Editing a minibinder against a nucleotidyltransferase

Target nucleotidyltransferase sequence: MAKDDFFRKELVAELRRIELMMKRAETIEKKIYYFSAAYGITGRTLRYSFAEDYLLADFVLNTSYNGLMERFKRLRSGDATVELEPVHFERIQDGLRMLADAFESETSILAPLEQILTAMYATTGPGNYLREKGQLNL

Starting minibinder sequence: MTKAEAIEVLERAYKLLVKIFKADPEEAEKILDELIEEIENADDDDEDVISLIKKELRELFSFFSR

Co-folded model of the target and the binder:
Amino acid sequence: MAKDDFFRKELVAELRRIELMMKRAETIEKKIYYFSAAYGITGRTLRYSFAEDYLLADFVLNTSYNGLMERFKRLRSGDATVELEPVHFERIQDGLRMLADAFESETSILAPLEQILTAMYATTGPGNYLREKGQLNL
Amino acid sequence: MTKAEAIEVLERAYKLLVKIFKADPEEAEKILDELIEEIENADDDDEDVISLIKKELRELFSFFSR
């Protein structure tokens, strides 16, 4: 049975649906809720296939979800250093679309994953040194 | 999953994290080398390698996200 083709097609369909649901969500909380399904689908896929790309995707999506939840909780408690702006979610949503396209076309998933993780880390606020060229801070 | 495949996953994750996070490059490379060595020294059992790479990806992220 061609289980890997089946799982890949299911993953593509789910990622596209999640991206649409996130775009339609009216609140940050709902956007994060819908995003949680993305790592859920990769986790389910890993029960049946340990293809390299599924493992890497699951790692990034799970890490990004946990980061978004942590930041959302800090935002709700009044932490002014947290920025959960619509533009961050727009970048994550676009990254999910690109990820689905990469899985469907069997091309590299690295650029979509980088975009998702980078956008998640942009939510840490003004001190996001991760994107400055040539500057390393501890 | 083979050890070679696991090392490649770890190296790809490292490349992503290095682009995103600020880290001391000498310390980061040392941690990567230690994690690779652990995979090379592990038993060749597929389940053991899979368990190890999952653990090592979490450890690598923890280092970068400190």

All structures and outcomes were computed rather than measured, with each effect judged by comparing predicted interfaces.

The first design carried P25Y+L57F. The binder's Pro25, in helix 2, had no consistent contact with the target, while Leu57, in helix 3, lay against target Phe59. The design ranked worse than the starting sequence, which remained the parent sequence. It could not be placed reliably on the target, so no contacts explained the result. A larger ring may have crowded Phe59, or replacing the proline may have disturbed helix 2.

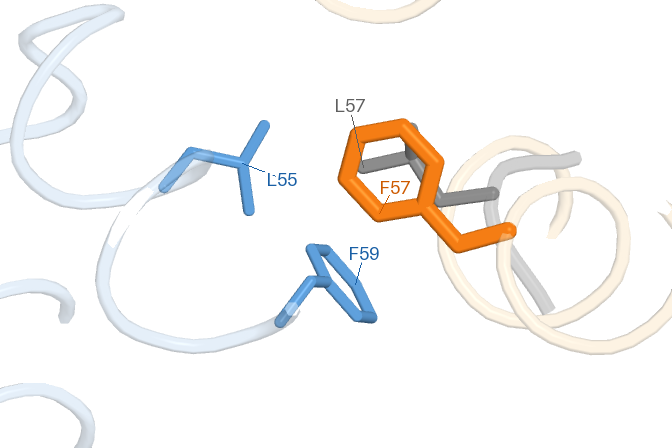
L57F near target Leu55 and Phe59, with the old side chain in gray, the new one in orange and target residues in blue. Throughout, dashed lines are the polar contacts of just the one model drawn; the text goes by what most predictions agree on, which may be fewer bonds.

K19R+F21M changed the end of binder helix 1, where Lys19 formed a salt bridge with target Glu114 and Phe21 rested on target Tyr121. Predicted binding was weaker, and the edits were dropped. Arg19 kept the salt bridge without the lysine's packing against Glu114, and Met21 still reached Tyr121. Either the lost packing or the exchange of an aromatic ring for a flexible chain could have been responsible.

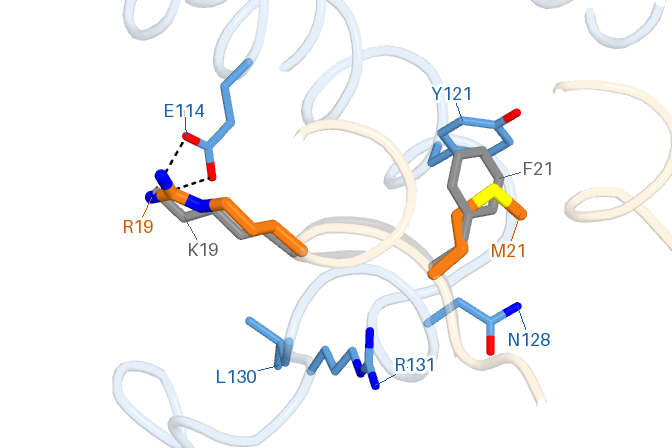
K19R+F21M with nearby target residues, including Glu114, Tyr121 and Leu130.

K19W replaced the binder's Lys19 alone, the residue that lay along target Glu114 and paired with its charge. This design ranked worse than the parent sequence and was set aside. Its position on the target was uncertain. Tryptophan cannot form a salt bridge, and its bulky ring probably suited the acidic neighbor less well than a slender, positively charged chain.

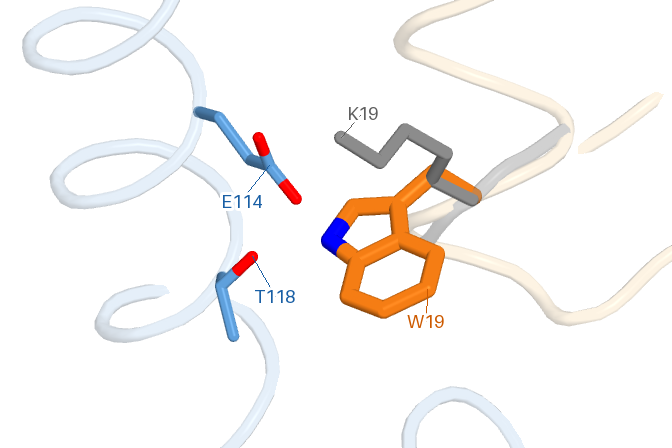
K19W laid onto the parent sequence's pose, beside target Glu114 and Thr118.

I20R edited the next residue of binder helix 1, Ile20, which made a hydrophobic contact with target Leu117. The design was predicted to bind more weakly and was not kept. No dependable arrangement of the complex emerged. A plausible reason was the cost of drawing a charged group out of water to sit beside a leucine.

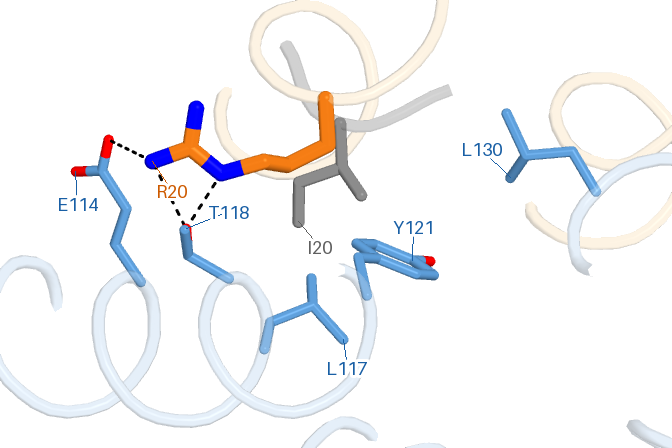
I20R among target Glu114, Leu117, Thr118, Tyr121 and Leu130.

V9L+A13M enlarged two side chains in binder helix 1. Val9 sat against target Glu52 and Leu55, and Ala13 only grazed target Leu56 and Phe59. The pair ranked worse, leaving the parent sequence in place. Leu9 now met Leu55 and Leu56, and Met13 pressed against Leu56 and Phe59, but the binder shifted. Its Phe61 gained target Leu117 while its Ile53 lost Leu55. The added bulk may have pushed the helices out of a better fit.

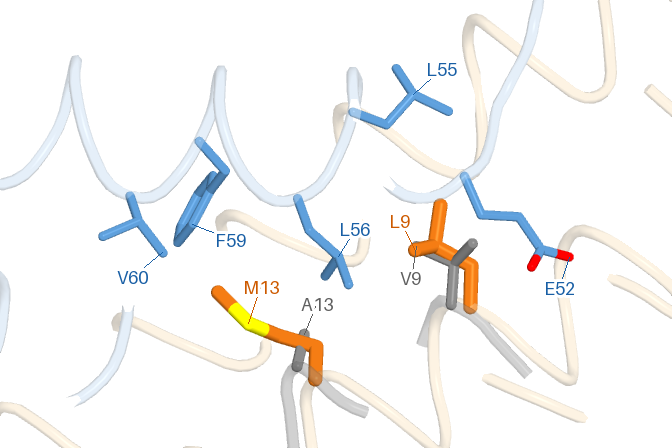
V9L+A13M facing target Glu52, Leu55, Leu56, Phe59 and Val60.

In R12F+S65L, two polar binder residues became hydrophobic. Arg12, in helix 1, had formed salt bridges with target Glu52 and Asp53 and leaned on target Leu56, while Ser65, in helix 3, had touched target Tyr121. Predicted binding was weaker, and neither edit was carried forward. The modelled complex was too uncertain to read contacts from. Losing charge pairing at this acidic patch was a likely cause, though the edits were not tested separately.

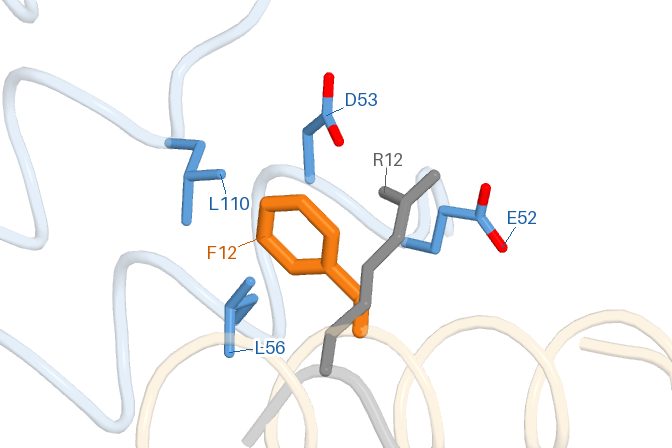
R12F beside target Glu52, Asp53, Leu56 and Leu110.

F61W altered binder helix 3, where Phe61 contacted target Phe59, Thr63 and Tyr121. The design ranked about the same, so the parent sequence was retained. Trp61 kept Phe59 and Thr63 but not Tyr121, and the binder moved so that its Ala13 and Leu17 met Phe59. The site appeared to accept a larger ring, with gains and losses roughly cancelling.

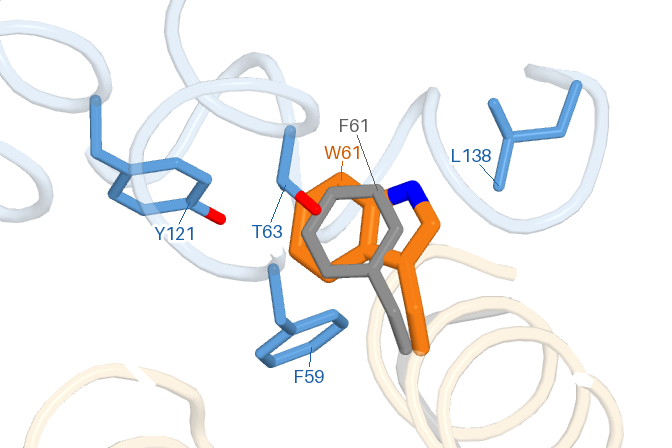
F61W with target Phe59, Thr63, Tyr121 and Leu138.

A6G+E8L lay early in binder helix 1. Ala6 had no lasting contact with the target, while Glu8 sat against target Glu52, bringing negative charges together. The design was predicted to bind far more tightly and became the parent sequence. Gly6 also made no steady contact, and Leu8 only brushed Glu52. Elsewhere, binder Met1 gained contact with Glu52, Val9 with target Leu56, and Ala13 with target Phe59. Since the leucine itself touched so little, relief of charge repulsion was the likeliest explanation, although a contribution from Gly6 could not be excluded.

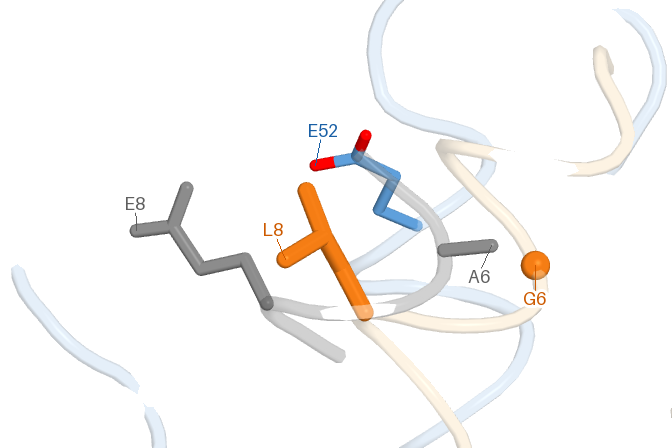
A6G+E8L shown with target Glu52.

A13F+K19E was made on this new parent sequence. Binder Ala13 touched target Phe59, and binder Lys19 had its packing and salt bridge with target Glu114, plus a backbone hydrogen bond to target Tyr129. The design ranked far worse and was discarded. Phe13 reached target Leu56, Phe59 and Val60, while Glu19 placed a like charge beside Glu114. The binder shifted and made some new contacts, but its Val9 and Arg12 lost Leu56, and its Met1 lost target Glu52. Repulsion at position 19 and wedging at position 13 may both have contributed.

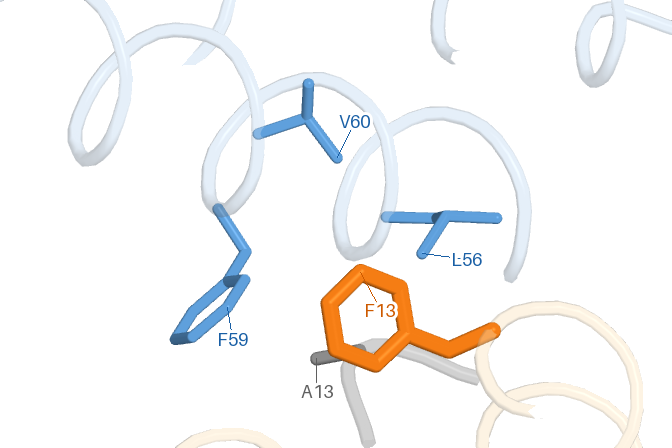
A13F against target Leu56, Phe59 and Val60.

I20M+F61I exchanged hydrophobic residues on binder helices 1 and 3. Ile20 had rested on target Leu117, and Phe61 on target Phe59, Thr63 and Tyr121. Predicted binding was weaker, and the parent sequence stood. Met20 kept Leu117 and added target Thr118. Ile61 kept Phe59 but traded Thr63 and Tyr121 for target Leu136 and Leu138, and binder Lys54 lost its salt bridge with target Asp58. A branched side chain may have filled the site less well than a flat ring, though the methionine could also have mattered.

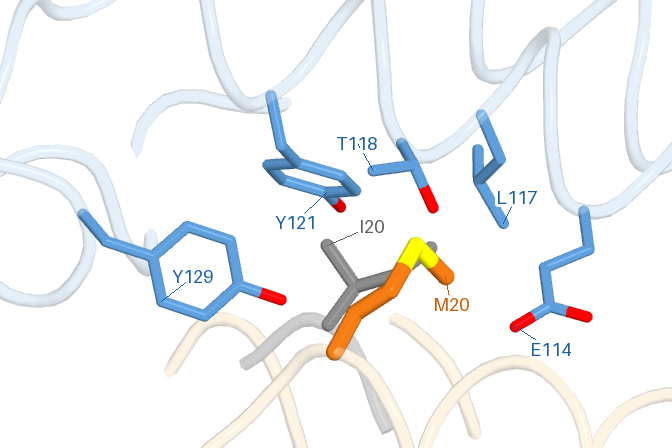
I20M with nearby target residues, including Glu114, Leu117 and Thr118.

V9A shortened the binder's Val9, which nestled among target Glu52, Leu55 and Leu56. The design was predicted to bind far more weakly and was dropped. Ala9 still touched Glu52 and Leu55 but no longer reached Leu56. Contacts around Glu52 also rearranged, with binder Leu8 and Arg12 engaging it as Met1 and Glu5 fell away. The valine's extra methyl groups probably filled hydrophobic space that alanine left empty.

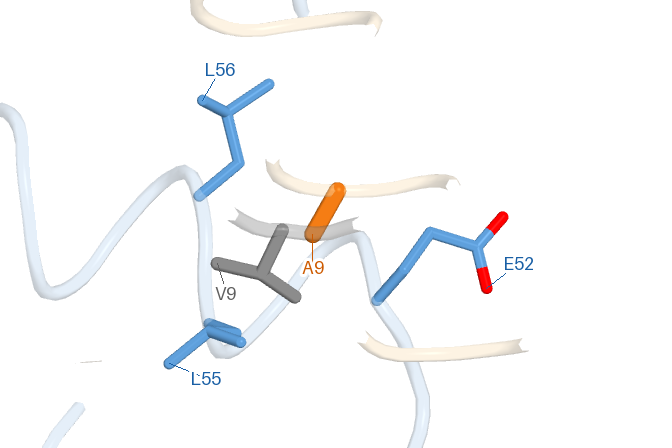
V9A beside target Glu52, Leu55 and Leu56.

L16V+F61Y involved binder Leu16, which lay against target Glu114 from helix 1, and binder Phe61, among target Phe59, Thr63 and Tyr121. It ranked far worse, and neither edit was kept. Both new residues retained those partners, and Tyr61 added a hydrogen bond to Tyr121. However, binder Val9 lost target Leu56, and the salt bridge from binder Lys54 to target Asp58 disappeared. The local contacts did not explain so large a drop. Partial burial of the hydroxyl, or valine's lower preference for helices, may have played a part.

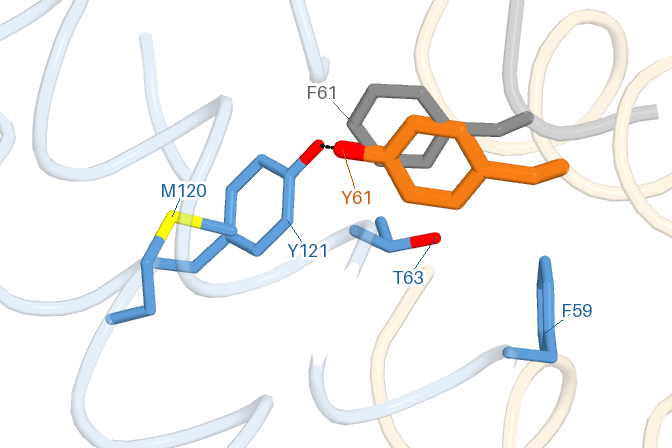
F61Y among target Phe59, Thr63, Met120 and Tyr121.

L8N returned to binder position 8, where the leucine made only glancing contact with target Glu52. Predicted binding was stronger, and this design became the parent sequence. Asn8 lay against Glu52 and formed a hydrogen bond with it. Binder Ile20 gained target Glu114, and binder Arg58 met target Phe59 as Ala13 left it. Binder Phe61 traded target Tyr121 for Leu117. A neutral amide probably suited this position because it could donate a hydrogen bond to the carboxylate, which leucine could not, without the repulsion of glutamate.

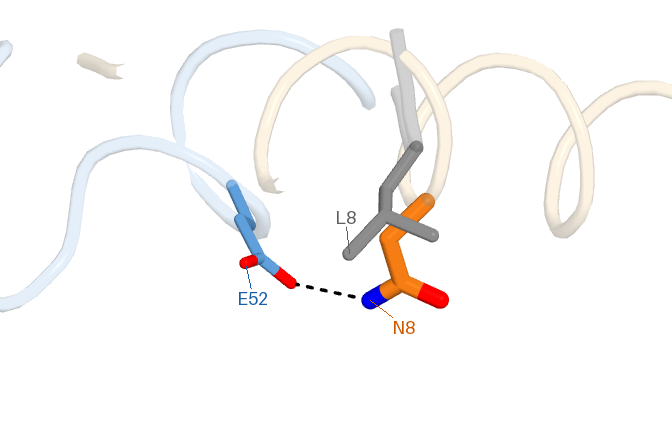
L8N next to target Glu52.

A4K+F21L changed both ends of binder helix 1. Ala4 had no regular target partner, while Phe21 lay against target Tyr121 and Leu130. The design ranked far worse than the new parent sequence and was set aside. Lys4 found no steady partner either, and Leu21 held Tyr121 but not Leu130. The binder moved, and its Met1, Arg58 and Phe61 lost target Glu52, Phe59 and Leu117, respectively. The smaller side chain at position 21 may have loosened an anchor, although its effect was not isolated.

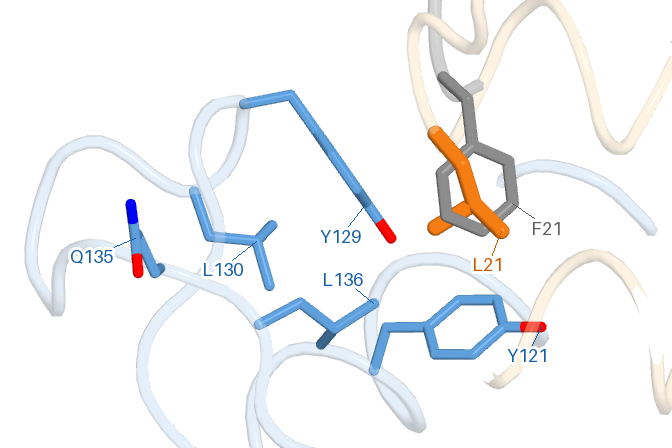
F21L with surrounding target residues, including Tyr121, Tyr129 and Leu130.

K54E reversed a charge in binder helix 3, where Lys54 ran along target Leu55 and formed a salt bridge with target Asp58. The design was predicted to bind more weakly, so the lysine stayed. Glu54 had no salt bridge and scarcely reached Leu55. Further along the helix, Arg58 lost target Phe59, Ser65 lost target Tyr121, and Phe61 switched from target Leu117 to Tyr121. Binder Arg12 gained a salt bridge with target Glu52, but this apparently did not make up for the lost attraction to Asp58.

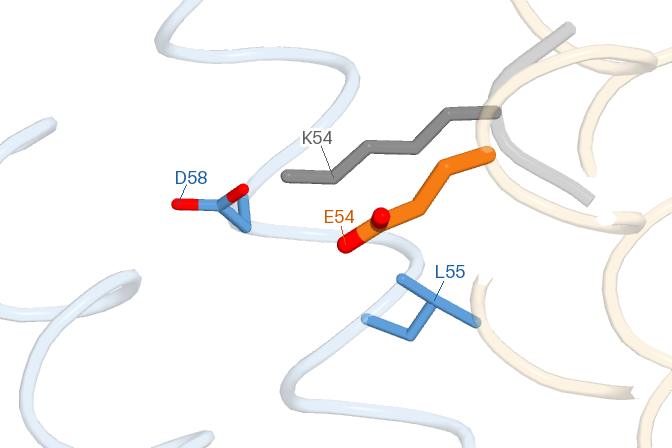
K54E beside target Leu55 and Asp58.

I50K replaced Ile50, which touched target Leu55 from the start of binder helix 3. Predicted binding was far weaker, and the edit was not kept. The prediction gave no trustworthy placement of the binder. Leu55 was also covered by binder Met1, Val9 and Ile53, so the lysine probably brought an unpaired charge into a hydrophobic cluster.

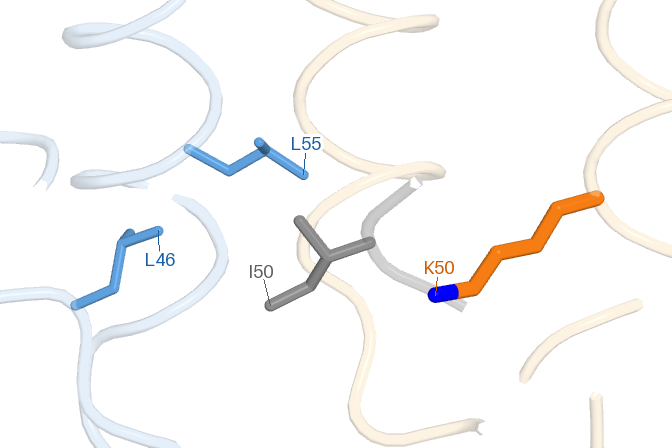
I50K laid onto the parent sequence's pose, near target Leu46 and Leu55.

The best design overall came from A6G+E8L followed by L8N, a net change of A6G+E8N. It ranked far better than the starting sequence, and its interface was predicted with confidence.

Final sequence: MTKAEGINVLERAYKLLVKIFKADPEEAEKILDELIEEIENADDDDEDVISLIKKELRELFSFFSR

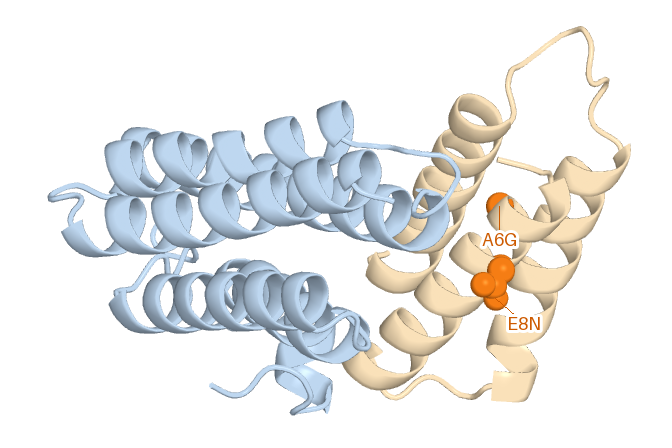
The whole final complex, with the target in pale blue, the binder in pale orange and the A6G+E8N changes as orange spheres.

The predictions favored a binder whose helices 1 and 3 covered the target's hydrophobic Leu55, Leu56 and Phe59. Binder Met1, Val9, Ile50, Ile53, Leu57 and Phe61 supplied much of that cover. Valine suited position 9, where alanine ranked far worse, and position 61 accepted phenylalanine or tryptophan. Binder Ile20 and Phe21 extended the nonpolar surface to target Leu117, Tyr121 and Leu130.

Around this core, the predictions favored partners for the target's acidic residues. These were a neutral hydrogen bond donor at binder position 8 for Glu52, and positive side chains at positions 12, 54 and 19 for Asp53, Asp58 and Glu114, respectively. They argued against acidic residues at positions 8 and 54, tryptophan at 19, and positive charges at the hydrophobic positions 20 and 50. Extra bulk at 9, 13 and 57, glutamate at 19, loss of Arg12 or Phe21, and isoleucine or tyrosine at 61 also appeared unfavorable, though that evidence came only from paired edits.